# Editing a nanobody against a Verrucomicrobiota globin

The target is a globin from Verrucomicrobiota, and the sequence shown may be one domain of the protein. The site combines nonpolar and charged side chains on several helices with neighbouring loops.

Target sequence: MTFGEPALRCRVDLQTTTDSLFERLGGRPQLMRLLRHFYADVRQHQEIGPIFAAQISDWPAHLEKIGNFWSNVTGGPMRYDGPMPQRHFPLGLEPRHFEAWLDLWRRNCRIYLAPGEADEMIAAAEAIGERLRWLIGRNQAAGA

Starting binder, a 112-residue nanobody (VHH): EVQLVESGGGLVQAGGSLRLSCVASGISIGTGLMAWYRQPPGNERDWVATIFLRSTYYADSVKGRFTVSRDNAKNTLYLQMNSLEPEDTATYYCWDWFDGIWGQGTLVTVSS

Numbering is sequential along each chain and follows no antibody scheme. Every structure and binding outcome here is computed, with nothing measured.

Target F69, V73, A124 and I128 offer a nonpolar helical surface, accompanied by loop residues T74, M78, Y80 and M84 and the positively charged R131. The starting binder engages this site through its three complementarity-determining loops (CDR1, CDR2 and CDR3) and part of its framework. Each trial edits the best design so far, called the parent sequence, and is compared with it.

## Trial 1: G to S at position 32, D to F at position 99

With G to S at position 32 in CDR1 and D to F at position 99 in CDR3, the nanobody is predicted to bind more weakly. Binder G32 has no steady target contact, whereas D99 forms a salt bridge with target R131, which phenylalanine cannot do. Losing that charge is a plausible cost, but the variant's placement is uncertain and either edit could be responsible.

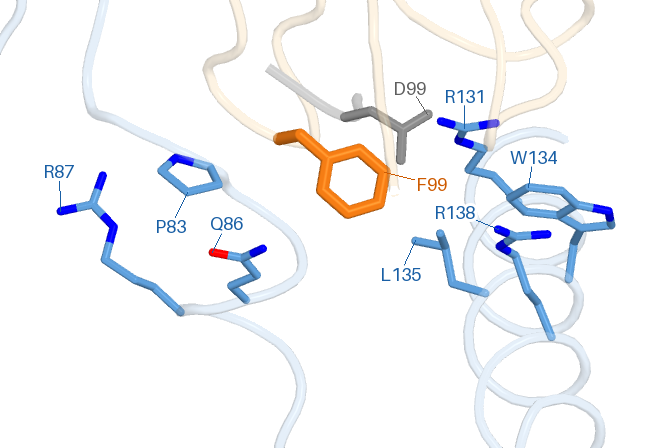
D to F at position 99 near target R87, R131 and L135, with the old side chain gray, the new one orange and target residues blue. In every panel, a dashed line is a polar contact in that particular model; the text goes by what most predictions agree on, which may be fewer bonds.

## Trial 2: L to R at position 33, F to I at position 98

Combining L to R at position 33 in CDR1 with F to I at position 98 in CDR3 makes predicted binding far weaker. Binder L33 rests against target F69 and V73, and binder F98 against target M84, R131 and L132. No reliable complex emerges for the variant. A charge facing nonpolar residues may be costly, although the isoleucine could also contribute.

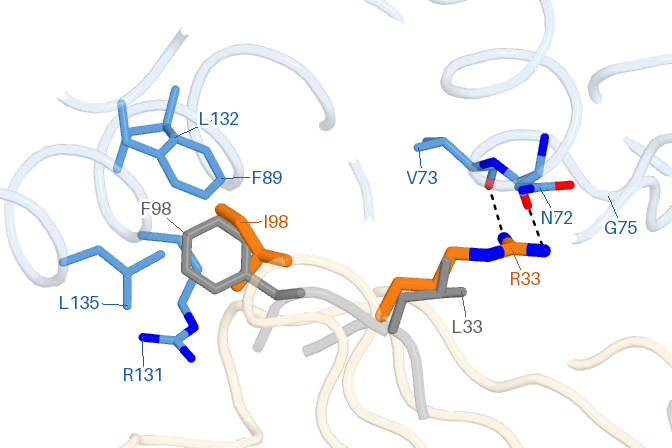
L to R at position 33 and F to I at position 98, with target V73, R131 and L132.

## Trial 3: W to F at position 97, F to L at position 98

After the CDR3 edits W to F at position 97 and F to L at position 98, the design is predicted to bind more tightly. Binder residue 97 keeps target F69 and exchanges Y80 and M84 for N72. Binder residue 98 keeps target M84 and R131 and exchanges L132 for I128, while binder F52 gains target A127. Smaller hydrophobic side chains may let the loop settle better against the helices. Both edits carry forward.

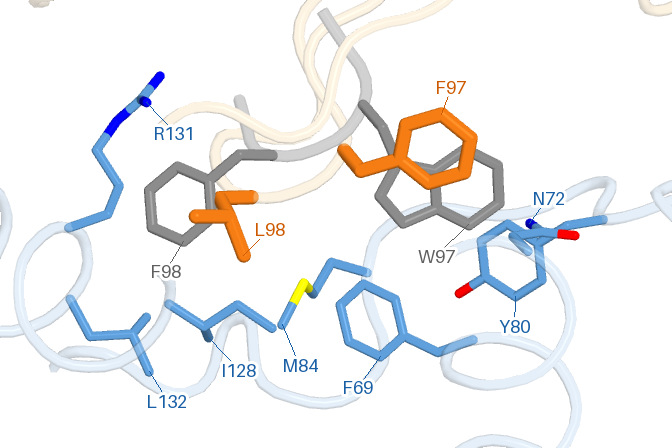
W to F at position 97 and F to L at position 98, with target F69, N72, M84 and I128.

## Trial 4: L to F at position 98

The reversion L to F at position 98 weakens predicted binding. Phenylalanine retains target I128 and R131 but meets F69 in place of M84, and the binder shifts. This single edit shows that leucine is favored alongside binder F97, perhaps because the rigid ring fits only by displacing the rest of the interface.

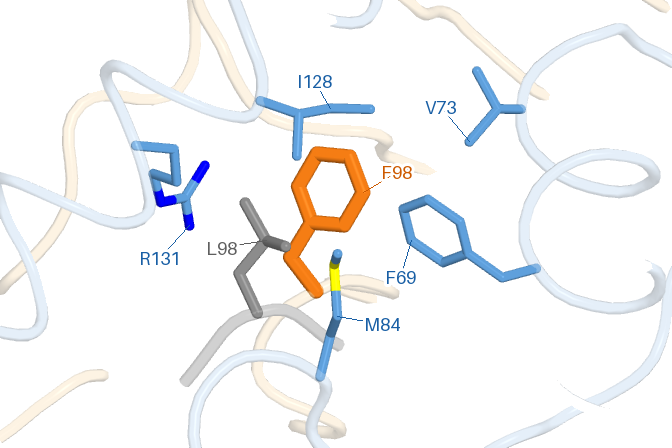
L to F at position 98 among target F69, M84, I128 and R131.

## Trial 5: L to N at position 33, F to L at position 97

The variant with L to N at position 33 and F to L at position 97 is predicted to bind more weakly. Binder N33 only grazes target N72 and V73, where leucine lay against F69 and V73. Binder L97 keeps target F69 but loses N72, and binder W95 loses target P83. Both edits thin the packing, so either may contribute.

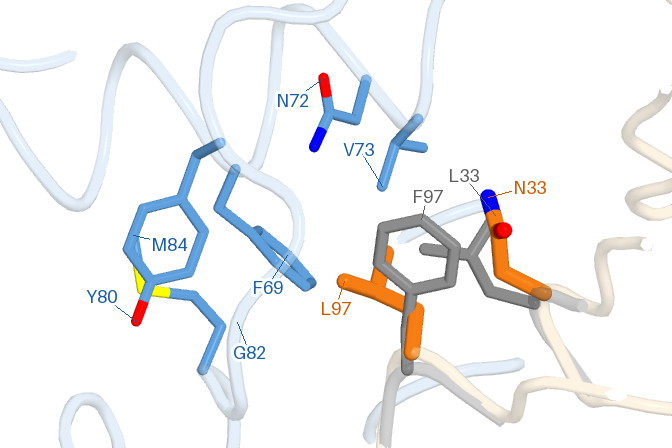
L to N at position 33 and F to L at position 97, beside target F69, N72 and V73.

## Trial 6: S to G at position 28, L to F at position 53

Pairing S to G at position 28 in CDR1 with L to F at position 53 in CDR2 lowers predicted affinity. Binder residue 28 loses its backbone hydrogen bond to target R131, possibly because glycine loosens the loop. Binder L53 skims target A123, A124 and A127, whereas the new ring brushes only A123. Binder L98 gains target L132 and L135, apparently without compensating.

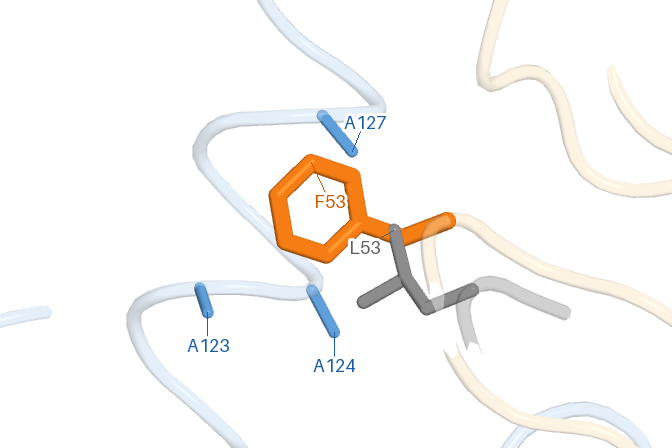
L to F at position 53 beside target A123, A124 and A127.

## Trial 7: F to R at position 52, G to A at position 100

Introducing F to R at position 52 in CDR2 and G to A at position 100 in CDR3 gives a design predicted to bind far more weakly. Binder F52 covers target V73, A124, A127 and I128, while binder G100 hardly reaches target R87. The variant cannot be placed reliably. Exchanging an aromatic ring for a charge on this nonpolar patch seems the likelier cause, though it is not isolated.

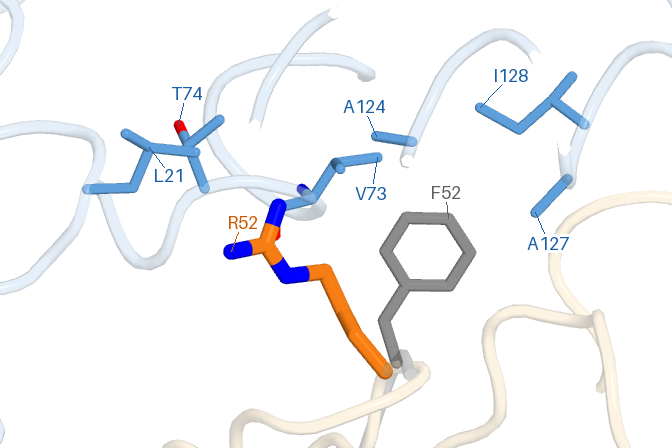
F to R at position 52, with the variant laid onto the earlier design's pose, near target V73, A124 and I128.

## Trial 8: G to A at position 26, Y to W at position 57

Predicted affinity falls sharply with G to A at position 26 in CDR1 and Y to W at position 57 in CDR2. Binder Y57 lies against target S20, T74, G75 and M78 and hydrogen-bonds to the T74 backbone. Tryptophan, larger and lacking the hydroxyl, retains only target S20, and binder L33 loses target F69. Binder residue 26 has only glancing contacts before and after, so suspicion falls mainly on position 57.

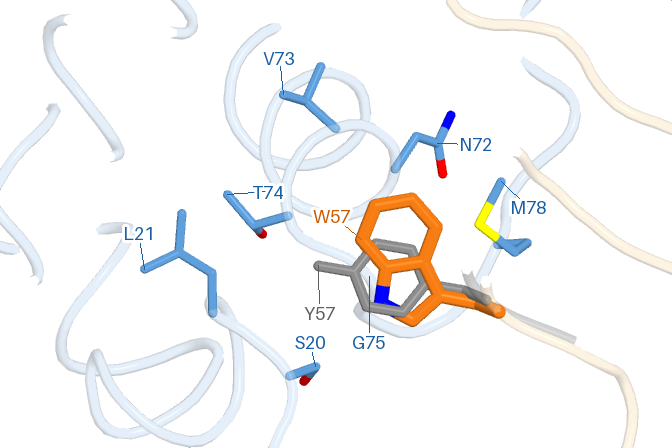
Y to W at position 57 with target S20, T74, G75 and M78.

## Trial 9: L to N at position 33

With L to N at position 33 alone, the nanobody is predicted to bind more weakly. Leucine's packing against target F69 and V73 dwindles to a light touch on V73. This edit is therefore unfavorable even without its partner from trial 5, probably because a polar amide suits these nonpolar neighbours poorly.

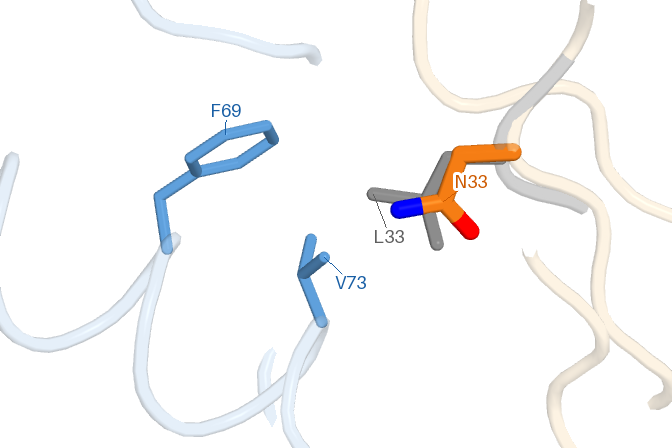
L to N at position 33 facing target F69 and V73.

## Trial 10: L to W at position 53, L to Q at position 98

Together, L to W at position 53 and L to Q at position 98 greatly weaken predicted binding. Binder L53 makes only light contact, whereas L98 nestles against target M84, I128 and R131. Glutamine may be too polar there, or tryptophan too bulky beside the target's alanines. Without a dependable model of the variant complex, these explanations cannot be separated.

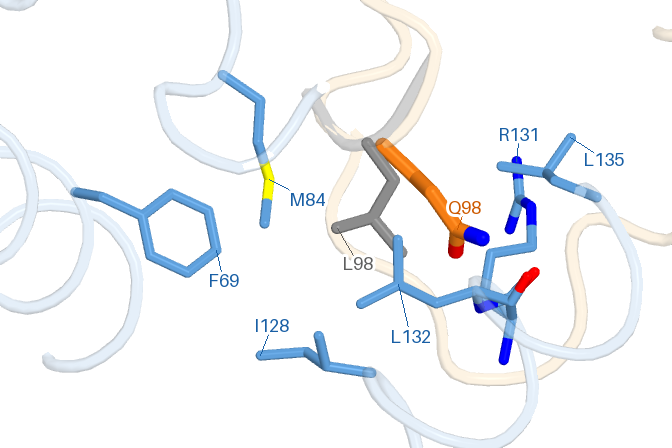
L to Q at position 98, with the variant laid onto the earlier design's pose, near target M84, I128 and R131.

## Trial 11: Y to F at position 57, F to W at position 97

A design carrying Y to F at position 57 and F to W at position 97 is predicted to bind far more weakly. Its position on the target is unresolved. Phenylalanine lacks the hydroxyl that presumably links binder Y57 to the backbone of target T74, and tryptophan adds bulk near target F69 and N72. The starting design accommodates binder W97, which hints at the hydroxyl's importance without establishing it.

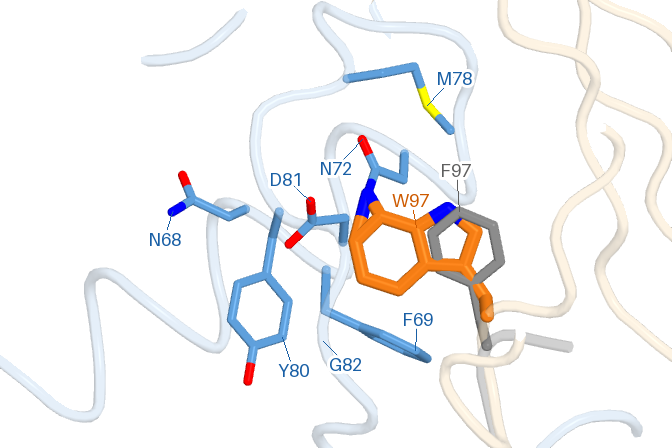
F to W at position 97 near target F69, N72, M78 and Y80.

## Trial 12: L to P at position 33

The edit L to P at position 33 yields a design predicted to bind far more tightly. Proline keeps target V73 but loses F69. Binder L53 gains target A124 and binder F97 gains target V73, while binder I27 and F52 lose target R131 and A127, respectively. These exchanges alone do not explain so large a gain. Proline restricts the backbone and may hold CDR1 in a shape that suits the site. This design becomes the parent sequence.

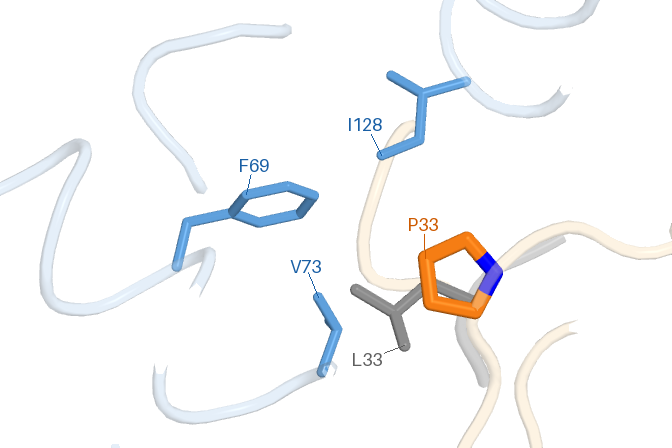
L to P at position 33 with target F69, V73 and I128.

## Trial 13: F to L at position 52, F to Y at position 97

With F to L at position 52 and F to Y at position 97, binding is predicted to weaken. Binder L52 keeps target V73 and A124 but no longer reaches I128. Binder residue 97 keeps target V73 and trades N72 and M78 for F69. Binder P33 picks up target I128, but binder S28 loses its hydrogen bond to target R131, and framework W102 leaves target Y80. Either the smaller leucine or the added hydroxyl could disturb the fit.

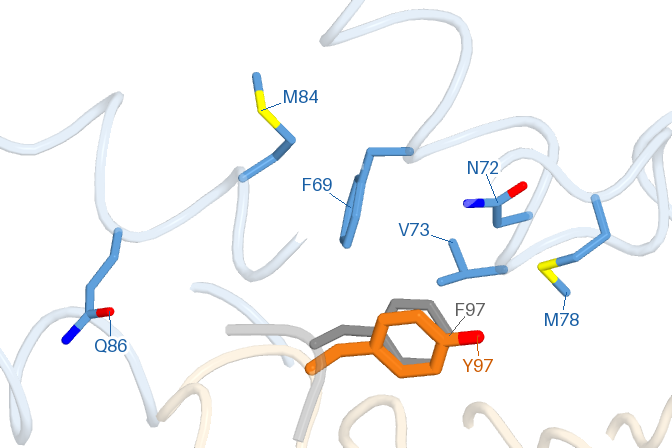
F to Y at position 97 among target F69, N72, V73 and M78.

## Trial 14: P to I at position 33

Changing P to I at position 33 reduces predicted affinity. Isoleucine meets target F69 and I128 instead of V73, and binder F97 also loses target V73. Binder T31 gains a hydrogen bond to target R131, and binder F52 regains target A127. Proline's backbone constraint, or the close fit around target V73, seems to matter more than these added contacts.

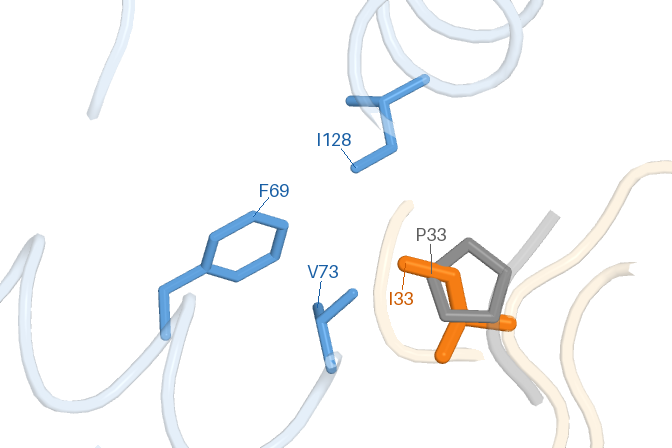
P to I at position 33 with target F69, V73 and I128.

## Trial 15: F to L at position 97, D to L at position 99

When F to L at position 97 accompanies D to L at position 99, the nanobody is predicted to bind more weakly. Binder L97 keeps target N72 and V73 but loses M78. In this parent sequence, binder D99 lies against target L135, as does its replacement. The binder shifts, its L98 gaining target L132 and its S28 losing the hydrogen bond to target R131. The missing ring or the missing charge could underlie this movement.

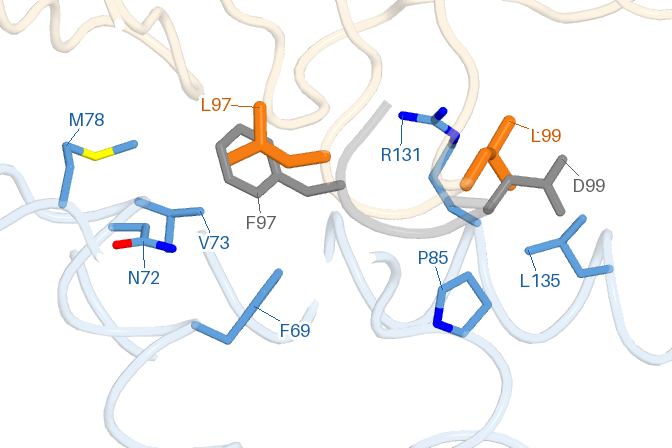
F to L at position 97 and D to L at position 99, with target N72, M78, R131 and L135.

## Trial 16: I to L at position 27

The CDR1 edit I to L at position 27 leaves predicted binding about the same. Contact moves from target W134 to R131. An indole ring and the aliphatic stem of arginine can both support a hydrophobic side chain, which may make the exchange roughly even. The parent sequence keeps I27.

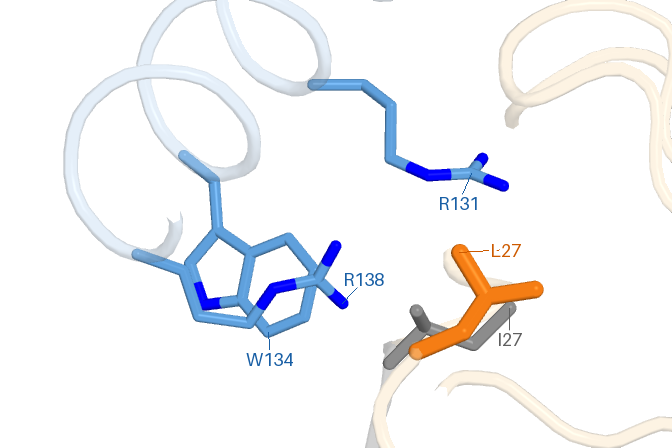
I to L at position 27 near target R131, W134 and R138.

## Trial 17: W to Y at position 95

With W to Y at position 95 in CDR3, the design is predicted to bind about as tightly as the parent sequence. Tryptophan rests on target G82 and tyrosine on target Y80, suggesting that either aromatic ring can find support along this loop. Binder W95 is retained.

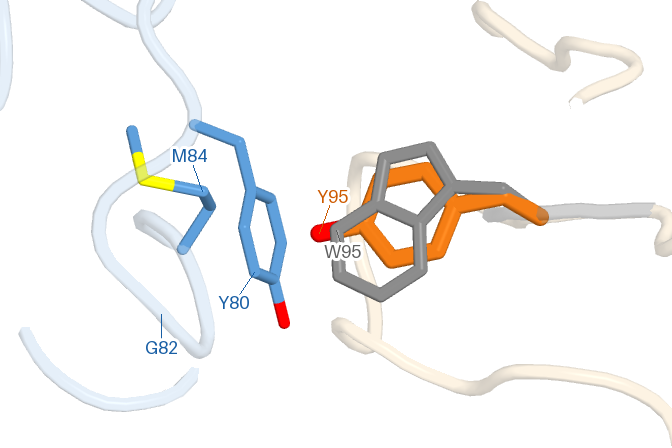
W to Y at position 95, with the old binder laid onto the new pose, beside target Y80, G82 and M84.

## Trial 18: Y to N at position 57, D to Y at position 96

The edits Y to N at position 57 and D to Y at position 96 in CDR3 cause a large drop in predicted affinity. No trustworthy placement emerges. Asparagine is probably too short to reproduce binder Y57's packing and its hydrogen bond to target T74, and tyrosine cannot replace binder D96's salt bridge with target R131. Either loss could matter.

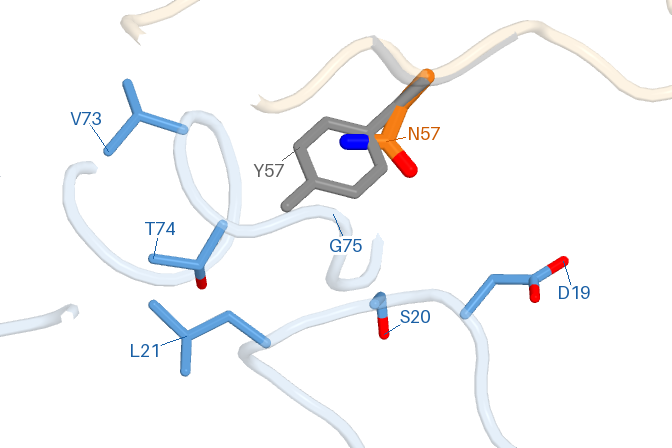
Y to N at position 57, with the variant laid onto the earlier design's pose, near target S20, T74 and G75.

## The resulting design

The best design comes from trial 12 and carries L to P at position 33, W to F at position 97 and F to L at position 98. It is predicted to bind far more tightly than the starting nanobody, through a confidently modelled interface.

Final sequence: EVQLVESGGGLVQAGGSLRLSCVASGISIGTGPMAWYRQPPGNERDWVATIFLRSTYYADSVKGRFTVSRDNAKNTLYLQMNSLEPEDTATYYCWDFLDGIWGQGTLVTVSS

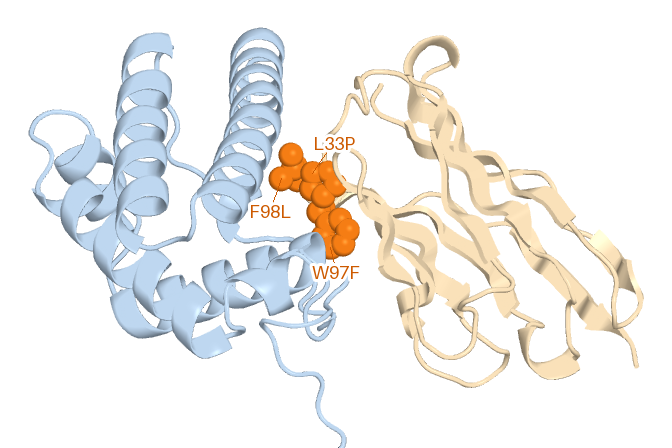
The whole final complex, with the target pale blue, the binder pale orange and side chains that differ from the start as orange spheres.

## What this target wants from a binder

The predictions favor closely fitted hydrophobic side chains over target F69, V73, A124 and I128, supplied by binder P33, F52, F97 and L98. Single edits support proline over leucine or isoleucine at position 33, and leucine over phenylalanine at position 98. Support for phenylalanine at positions 52 and 97 comes from paired edits and is less certain.

Around this core, the favored design keeps its polar anchors. Binder Y57 hydrogen-bonds to the backbone of target T74, while target R131 receives a salt bridge from binder D96 and a backbone hydrogen bond from binder S28. Their value is likewise inferred from paired edits. Binder position 27 tolerates isoleucine or leucine, and position 95 tryptophan or tyrosine.

The predictions argue against charged or polar side chains in the core, extra bulk at binder position 98, and edits that remove the polar anchors.